Q: The target is a Macro domain-containing protein from Tepidiphilus: MSQDDGITFHPDGSIPQHGEVFAFGANLAGRHGGGAAAEAVRRFGAQMGVGWGYMGTPPRHSFAIPTLDENFEVLPLEEIKRYVERFIQFVAEHPQLRFFITRVGCGIAGYRDEQIAPLFRPLIAIGRCSFAEQWRPYLLEG

The starting antibody Fv, numbered sequentially along each chain, is: VH: QVQLVQSGAEVKKPGASVKVSCKAFGYKFRSYAIHWVRQAPGQGLEWVGWINNRNGMTNYAQKFQGRVTMTRDTSISTAYMELSRLRSDDTAVYYCARMDLEFEHLDIWGQGTMVTVSS VL: DIQMTQSPSSVSASVGDRVTIACRASESIYAEINWYQQRPGKAPQLLIYASDTLASGVPSRFSGSGSGTDFTLTINSLQPEDFATYYCQQLHENHLTFGGGTKLEIK

A model of the two together, with the target as the first chain:
């Protein structure tokens, strides 16, 4: 019955309450030492050493989206876009999952919300996603 | 061996600018960020802003927007903070601190630079 | 945006006592509270990061805990060198905020 949910918004820094996939920004080395990445390891089944993809099992599961390379250098926006497109494909292919999406790339990677959030717009049509409240104006007509 | 060494104390008049330097030793400067934190006499710590040493991206506390500029010169492993239109309440010790990008904490601090703004 | 409210602002305690210092965030944050110790006339030093992990060289009598909005620093069996000011700190939305500090004084 979760397939009828549209898009919702959550306070930045909050955690999923209903077994959603915790999608977080990562480095390609999977060195999850701080921020959302550390939370993903603590609570949502993320694995040290894994910098891309779905991890864990419901209700403790997460998805790493790279924003930094293995040396903690910022990935170009066009490269992040390619990872986000693969993430969107994953969302489309798993209608049984719901997603809780953090402000990927807006921490130490240093991108602004207006640079990153638009990459996720295709998810508006798919649904089943929760985004940080700060992304609302960049995901919806504003 | 790993350390941050800051420029010396400054005395300025209201309306002037100050530029404090922070030179890094013993580590790969480009692989970290530098935060600037100030402490007025007898007061707590106040964040001013930070710079990513690799790409030069900055974030400033709202209170300092329009008055602060943070830069770095990677060829000499040095970060700078310039604060303009100084007021007497800018009198403080200004610290630079290195941020570990994996753990997002301030693990190495400079010795502090006293900036005194007086007429 | 995030305010960090630290309490108490000061505490008097004796060597051997157990002390707990609280830090409350105005909004929920990930477990990303760092704690710093500052002795008079010196720069702050990292004590605890990621809410509960001791920095290198920090004695095991220090511990941290918490998540969401409520975080604590605990010092078991105080030693003379522990009398200092303690600050919590968070990083959220690319902005860093310190708590107001807790001055730990010898009774």
């Amino acid at each position: 019955m979760s397939q009828d949910d549209g898009i919702t918004f959550h306070p930045d820094g909050s955690i999923p309450q209903h077994g959603e996939v915790f999608a977080f920004g990562a480095n390609l080395a999977g060195r999850h030492g701080g921020g959302a990445a550390a939370e993903a390891v603590r609570r949502f089944g993320a694995q040290m050493g894994v910098g891309w993809g779905y991890m864990g099992t419901p209700p403790r599961h997460s998805f790493a989206i790279p924003t930094l390379d293995e040396n903690f250098e910022v990935l170009p926006l066009e490269e992040i876009k390619r990872y986000v497109e693969r993430f969107i494909q994953f969302v489309a292919e798993h209608p049984q999952l719901r997603f809780f999406i953090t402000r990927v790339g807006c921490g130490i990677a240093g991108y602004r919300d207006e640079q990153i959030a638009p990459l996720f717009r295709p998810l508006i049509a798919i649904g089943r996603c929760s985004f940080a409240e700060q992304w609302r104006p960049y995901l919806l007509e504003g | 061996q790993v350390q941050l060494v800051q420029s010396g104390a400054e005395v300025k008049k209201p309306g002037a600018s100050v530029k404090v330097s922070c030179k890094a030793f013993g580590y790969k400067f480009r692989s970290y960020a530098i935060h600037w934190v100030r402490q007025a006499p007898g007061q707590g710590l106040e964040w001013v802003g930070w710079i990513n040493n690799r790409n030069g991206m900055t974030n400033y506390a709202q209170k300092f927007q329009g008055r602060v500029t943070m830069t770095r010169d990677t060829s000499i492993s040095t970060a700078y903070m310039e604060l303009s239109r100084l007021r007497s309440d800018d009198t403080a010790v200004y610290y630079c601190a290195r941020m570990d990008l994996e753990f997002e904490h301030l693990d190495i601090w400079g010795q502090g630079t006293m900036v005194t703004v007086s007429s | 945006d995030i305010q960090m409210t630290q309490s108490p602002s000061s505490v008097s305690a004796s060597v051997g006592d157990r002390v707990t210092i609280a830090c409350r965030a105005s909004e929920s944050i990930y477990a990303e509270i760092n704690w710093y110790q500052q002795r008079p006339g010196k720069a702050p030093q990292l004590l605890i990061y990621a809410s509960d992990t001791l920095a290198s060289g920090v004695p095991s009598r220090f511990s941290g805990s918490g998540s969401g909005t409520d975080f604590t620093l605990t010092i078991n069996s105080l030693q003379p060198e522990d009398f200092a000011t303690y600050y919590c700190q968070q990083l959220h939305e690319n902005h860093l905020t310190f708590g107001g500090g807790t001055k730990l004084e010898i009774k």

A: All structures here are computer models, and the effects on binding are predicted from them rather than measured.

Q: Heavy L101 rests against target F72 and I108, heavy F103 against target G33, and heavy E104 against target G34 and I108. Rate heavy L101I, F103L and E104L together as positive, negative or null for affinity.

A: Strongly negative, most likely, so the starting design remains the template. No reliable bound arrangement emerges. Reshaping CDR-H3 while removing a charge may spoil its fit, but no single substitution can be blamed.

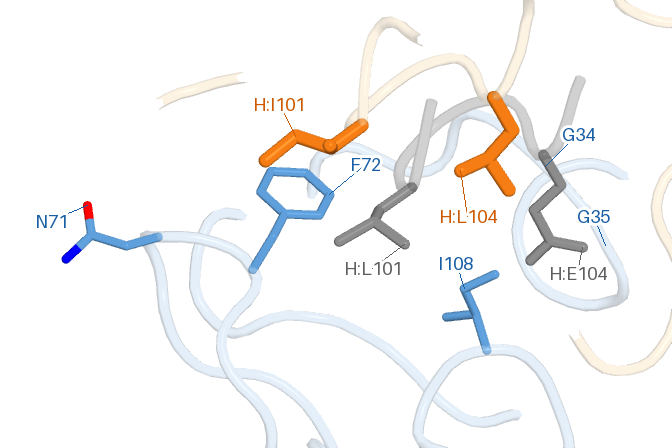
Heavy E104L and L101I near target G34, F72 and I108, with old side chains gray, new ones orange and target residues blue. Throughout, dashed lines are the polar contacts of just the one model drawn; the discussion ignores those that don't recur across predictions.

Q: Heavy E102, next to L101, forms a salt bridge with target R31, touches target F72 and shares a backbone hydrogen bond with target G34. Light S28 grazes target D12, G13 and S14. Does combining heavy L101W, heavy E102K and light S28N enhance affinity over the template?

A: No, predicted affinity is greatly diminished, and the antibody's placement is uncertain. Lysine facing target R31 could turn attraction into repulsion, though the bulky tryptophan or the light substitution may also contribute.

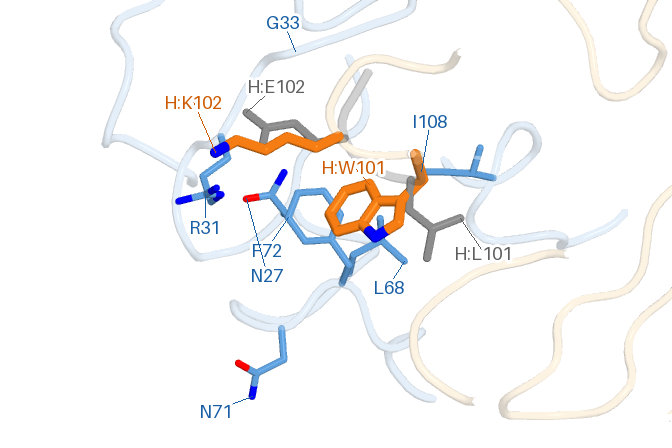
Heavy E102K and L101W, laid onto the template's pose, near target R31, F72 and I108.

Q: What would you expect light S28H alone to do to binding, given serine's faint contact with target D12, G13 and S14?

A: Probably nothing, so the template stays. Histidine skims the same residues, apparently adding no useful interaction.

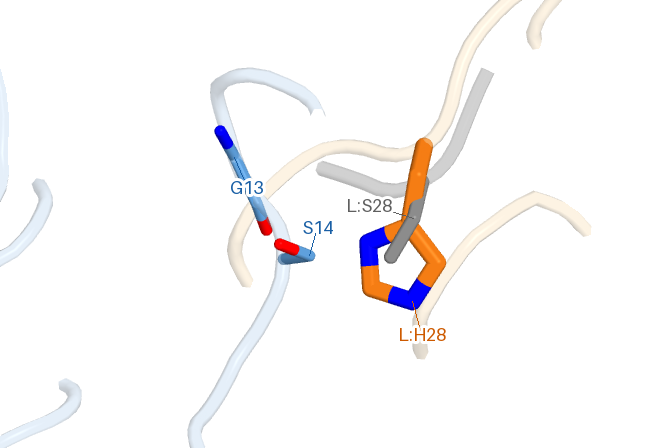
Light S28H beside target G13 and S14.

Q: Light A31, in CDR-L1, just brushes target E39 and R42. What's the binding outcome of light A31K?

A: A large predicted reduction, with no dependable model of the complex. Lysine might seem suited to target E39, but its length may crowd this spot, and target R42 could repel it.

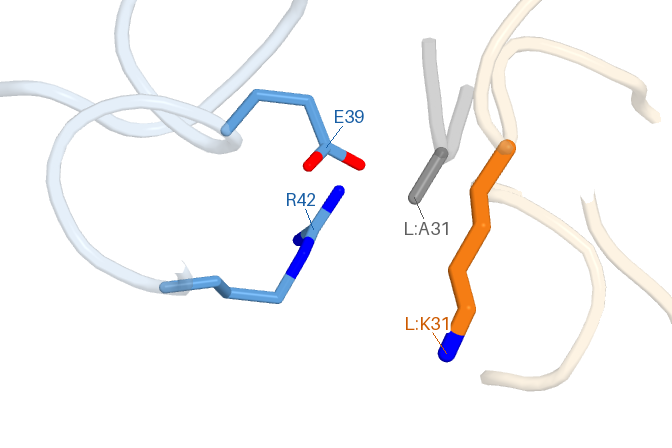
Light A31K near target E39 and R42.

Q: Light Y30 nestles among target G13, I15, F22, G35, A36 and E39. Determine whether binding rises after light Y30R, combined with light A31Y by target R42 and heavy L101I by target F72.

A: No, it is predicted to fall sharply, and the new contacts cannot be trusted. Losing tyrosine's broad aromatic packing is a plausible cause, though the other substitutions cannot be cleared.

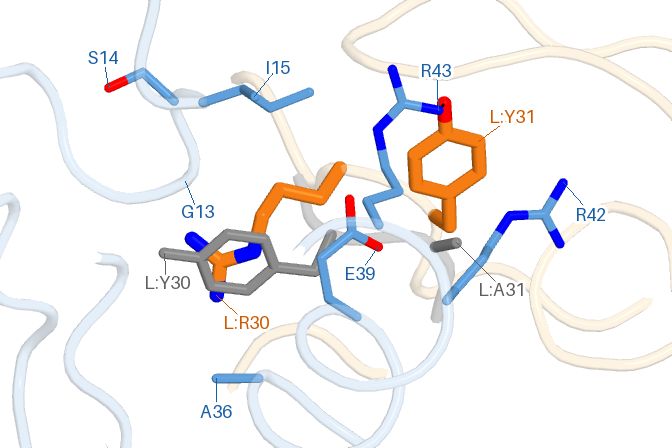
Light Y30R and A31Y near target I15, E39 and R42.

Q: Heavy M57, in CDR-H2, lies against target G110. Is heavy M57N positive, negative or null for affinity?

A: Null, most likely, and methionine stays. Asparagine makes no lasting target contact, which suggests that this bit of packing contributes little.

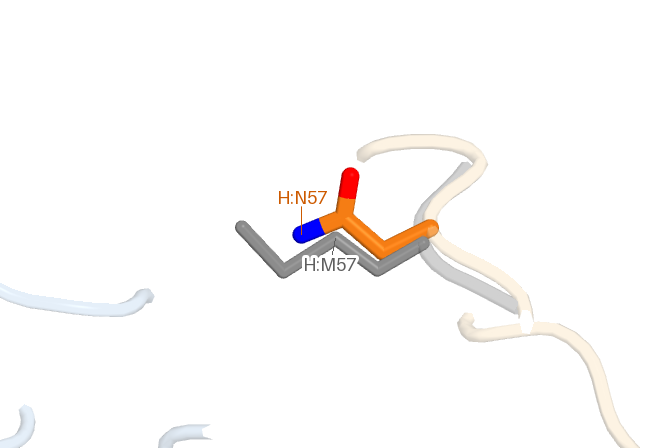
Heavy M57N, with the old binder laid onto the new pose and no target residue close enough to draw.

Q: Light N94, in CDR-L3, hydrogen-bonds to the backbone of target C106 and leans on target G107. Is affinity enhanced by light N94D, together with heavy F103P by target G33 and light S28D by target D12?

A: No, it is expected to be much diminished, and no convincing pose results. Proline may distort CDR-H3, while aspartate loses asparagine's side-chain hydrogen-bond donor at light 94 and brings like charge toward target D12 at light 28. These possibilities cannot be separated.

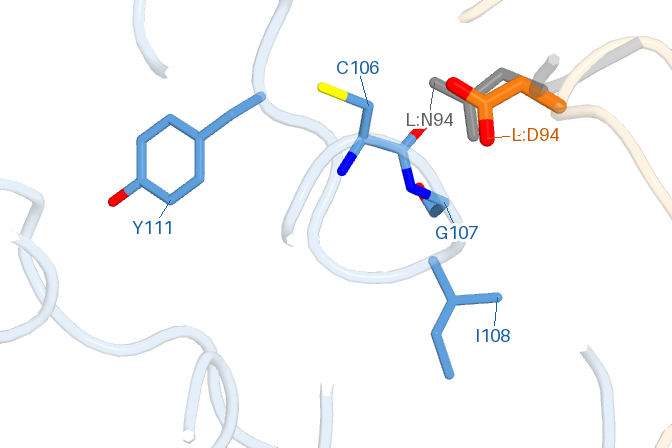
Light N94D, laid onto the template's pose, near target C106, G107 and I108.

Q: Heavy R54 forms a salt bridge with target E73, light Y30 covers the patch around target I15 and F22, and light E32 touches target G35. What should heavy R54Y with light Y30A and E32L do to binding?

A: Probably weaken it severely. The new geometry is unresolved, but giving up both a charge pair and the light Y30 ring could explain the loss.

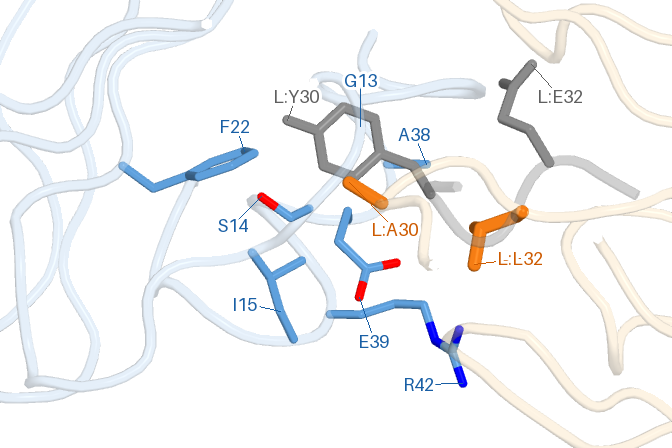
Light Y30A and E32L near target I15, F22, E39 and R42.

Q: What's the binding outcome of heavy F103A alone, where phenylalanine lies against target G33?

A: A steep predicted reduction, leaving no credible bound structure. Glycine exposes backbone that a flat ring can cover and alanine cannot. The ring may also support the shape of CDR-H3.

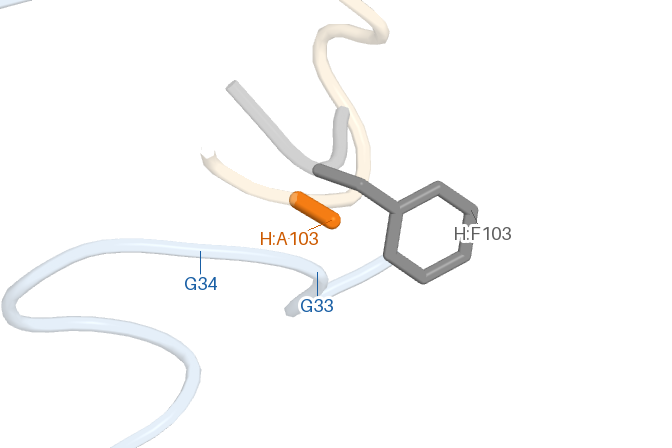
Heavy F103A beside target G33 and G34.

Q: Light E93, in CDR-L3, touches target R103 and hydrogen-bonds to target Q134, but sits near the like charge of target D12. Determine whether binding rises after light E93D.

A: Yes, predicted binding rises, and this variant becomes the template. Aspartate gives up the bond to target Q134 and forms a salt bridge with target R103. The shorter side chain seems to place the same charge more usefully.

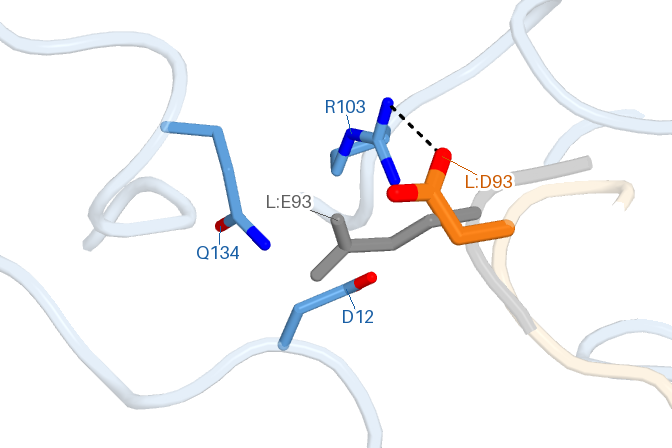
Light E93D among target D12, R103 and Q134.

Q: In this template, light S28 only grazes target D12 and G13. How would you rate light S28R for affinity?

A: Positive, most likely, and it is carried forward. Arginine lies along target G13, S14 and I15 and forms a salt bridge with target E39, despite approaching the positive target R43. Its reach and charge may supply what histidine cannot.

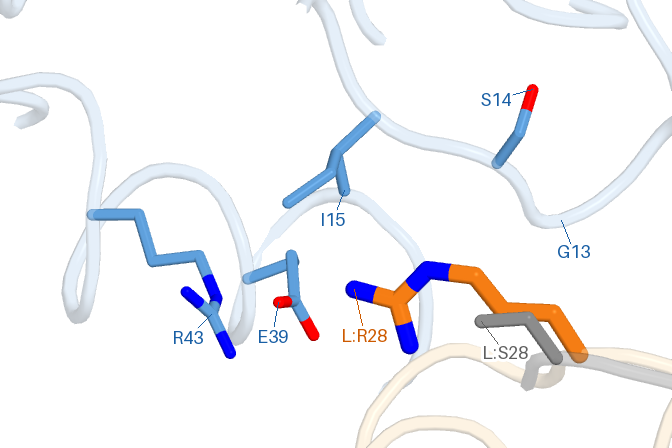
Light S28R near target G13, S14, I15, E39 and R43.

Q: Heavy N52, light E32 and light L91 have no consistent target contact at this stage. Does the variant with heavy N52R, light E32Q and light L91F show enhanced affinity?

A: Yes, enhanced in the prediction, and all three join the template. Heavy R52 hydrogen-bonds to the backbone of target F72 and I108, light Q32 hydrogen-bonds to target R42, and light F91 brushes target I108. Engaging idle positions probably helps, though each one's share is unknown.

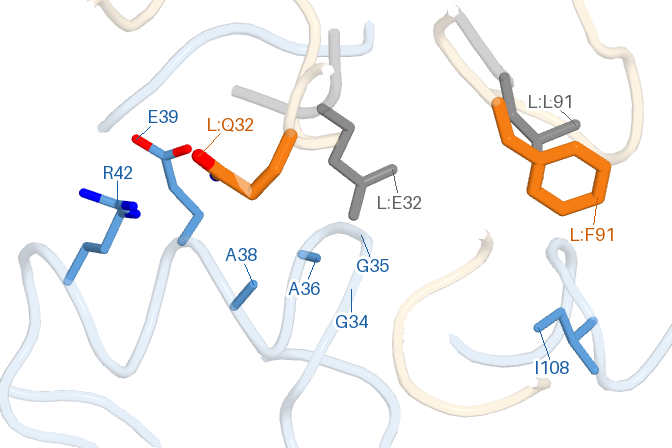
Light E32Q and L91F near target G35, R42 and I108.

Q: Heavy R54 pairs with target E73, light A31 now skims target G35, and light I33 makes no regular target contact. What would you expect from heavy R54K with light A31S and I33L?

A: Probably stronger binding, and the template takes all three. Heavy K54 keeps the salt bridge, and light L33 stays off the target. Light S31 hydrogen-bonds to target E39 through backbone and side chain and rests against target R42, so a small polar residue may fit where lysine does not.

Neighbors shift too. Light Q32 now meets target G34 and bonds to the backbone of target G35, while light Y30 trades target S14 and G35 for I15. The gain belongs to the combination.

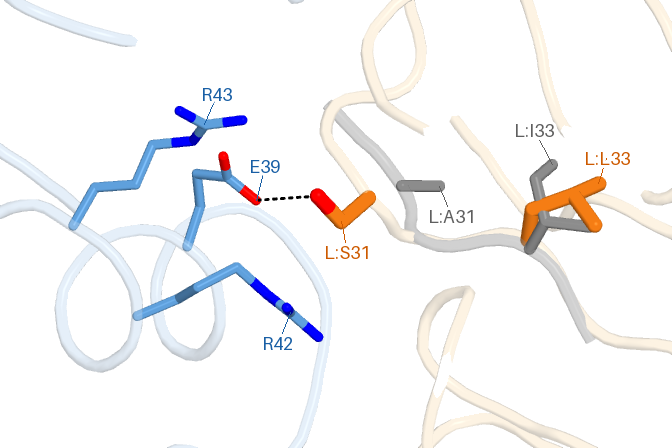
Light A31S and I33L near target E39, R42 and R43, with the old binder laid onto the new pose.

Q: Heavy N55, in CDR-H2, makes glancing contact with target V74. Does binding rise after heavy N55K?

A: No, predicted binding stays flat, and the template is unchanged. Lysine only grazes target E73, without a salt bridge. Heavy M57 loses contact with target G110, and light N94 loses a bond to the backbone of target I108, apparently at little net cost.

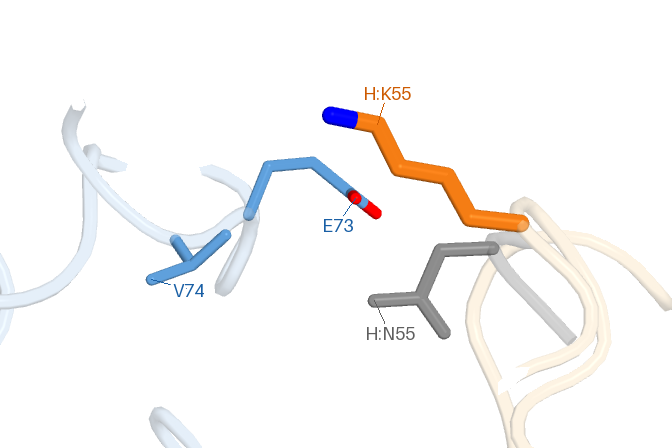
Heavy N55K beside target E73 and V74.

Q: Which design comes out best overall?

A: The one carrying heavy N52R and R54K with light S28R, A31S, E32Q, I33L, L91F and E93D. It is predicted to bind far better than the start, and its interface is modeled with confidence: VH: QVQLVQSGAEVKKPGASVKVSCKAFGYKFRSYAIHWVRQAPGQGLEWVGWIRNKNGMTNYAQKFQGRVTMTRDTSISTAYMELSRLRSDDTAVYYCARMDLEFEHLDIWGQGTMVTVSS VL: DIQMTQSPSSVSASVGDRVTIACRASERIYSQLNWYQQRPGKAPQLLIYASDTLASGVPSRFSGSGSGTDFTLTINSLQPEDFATYYCQQFHDNHLTFGGGTKLEIK

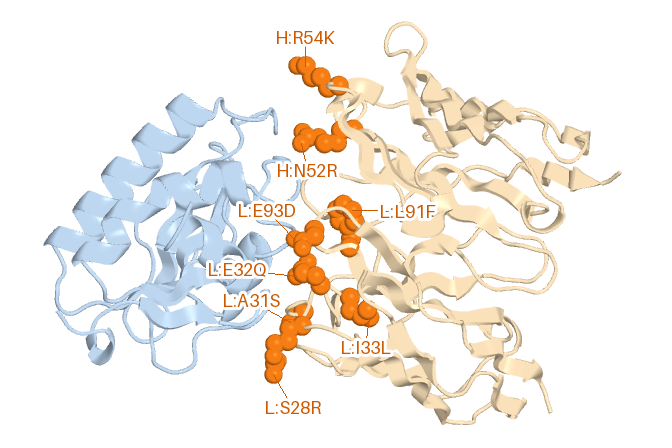
The final complex, with the target pale blue, the binder pale orange and side chains that differ from the start as orange spheres.

Q: What does this target want from a binder?

A: The predictions favor aromatic and hydrophobic packing around its glycine-rich loops: heavy F103 on target G33, light Y30 by target I15 and F22, heavy L101 on target F72, and heavy W50 and light F91 on target I108. Among these, only heavy F103 is tested alone.

They also favor well-placed opposite charges: light D93 with target R103, heavy E102 with target R31, light D52 with target R42, and lysine or arginine at heavy 54 with target E73. Arginine suits light 28, perhaps through packing, since its salt bridge is absent from the final model. Hydrogen bonds complete the interface, from heavy R52, light Q32 and light N94 to the target backbone, and from the small light S31 to target E39.

The predictions argue against alanine at heavy 103 and lysine at light 31. More tentatively, since the evidence comes from combinations, they disfavor stripping the ring from light Y30, reversing the charge of heavy E102 or reshaping several CDR-H3 positions at once.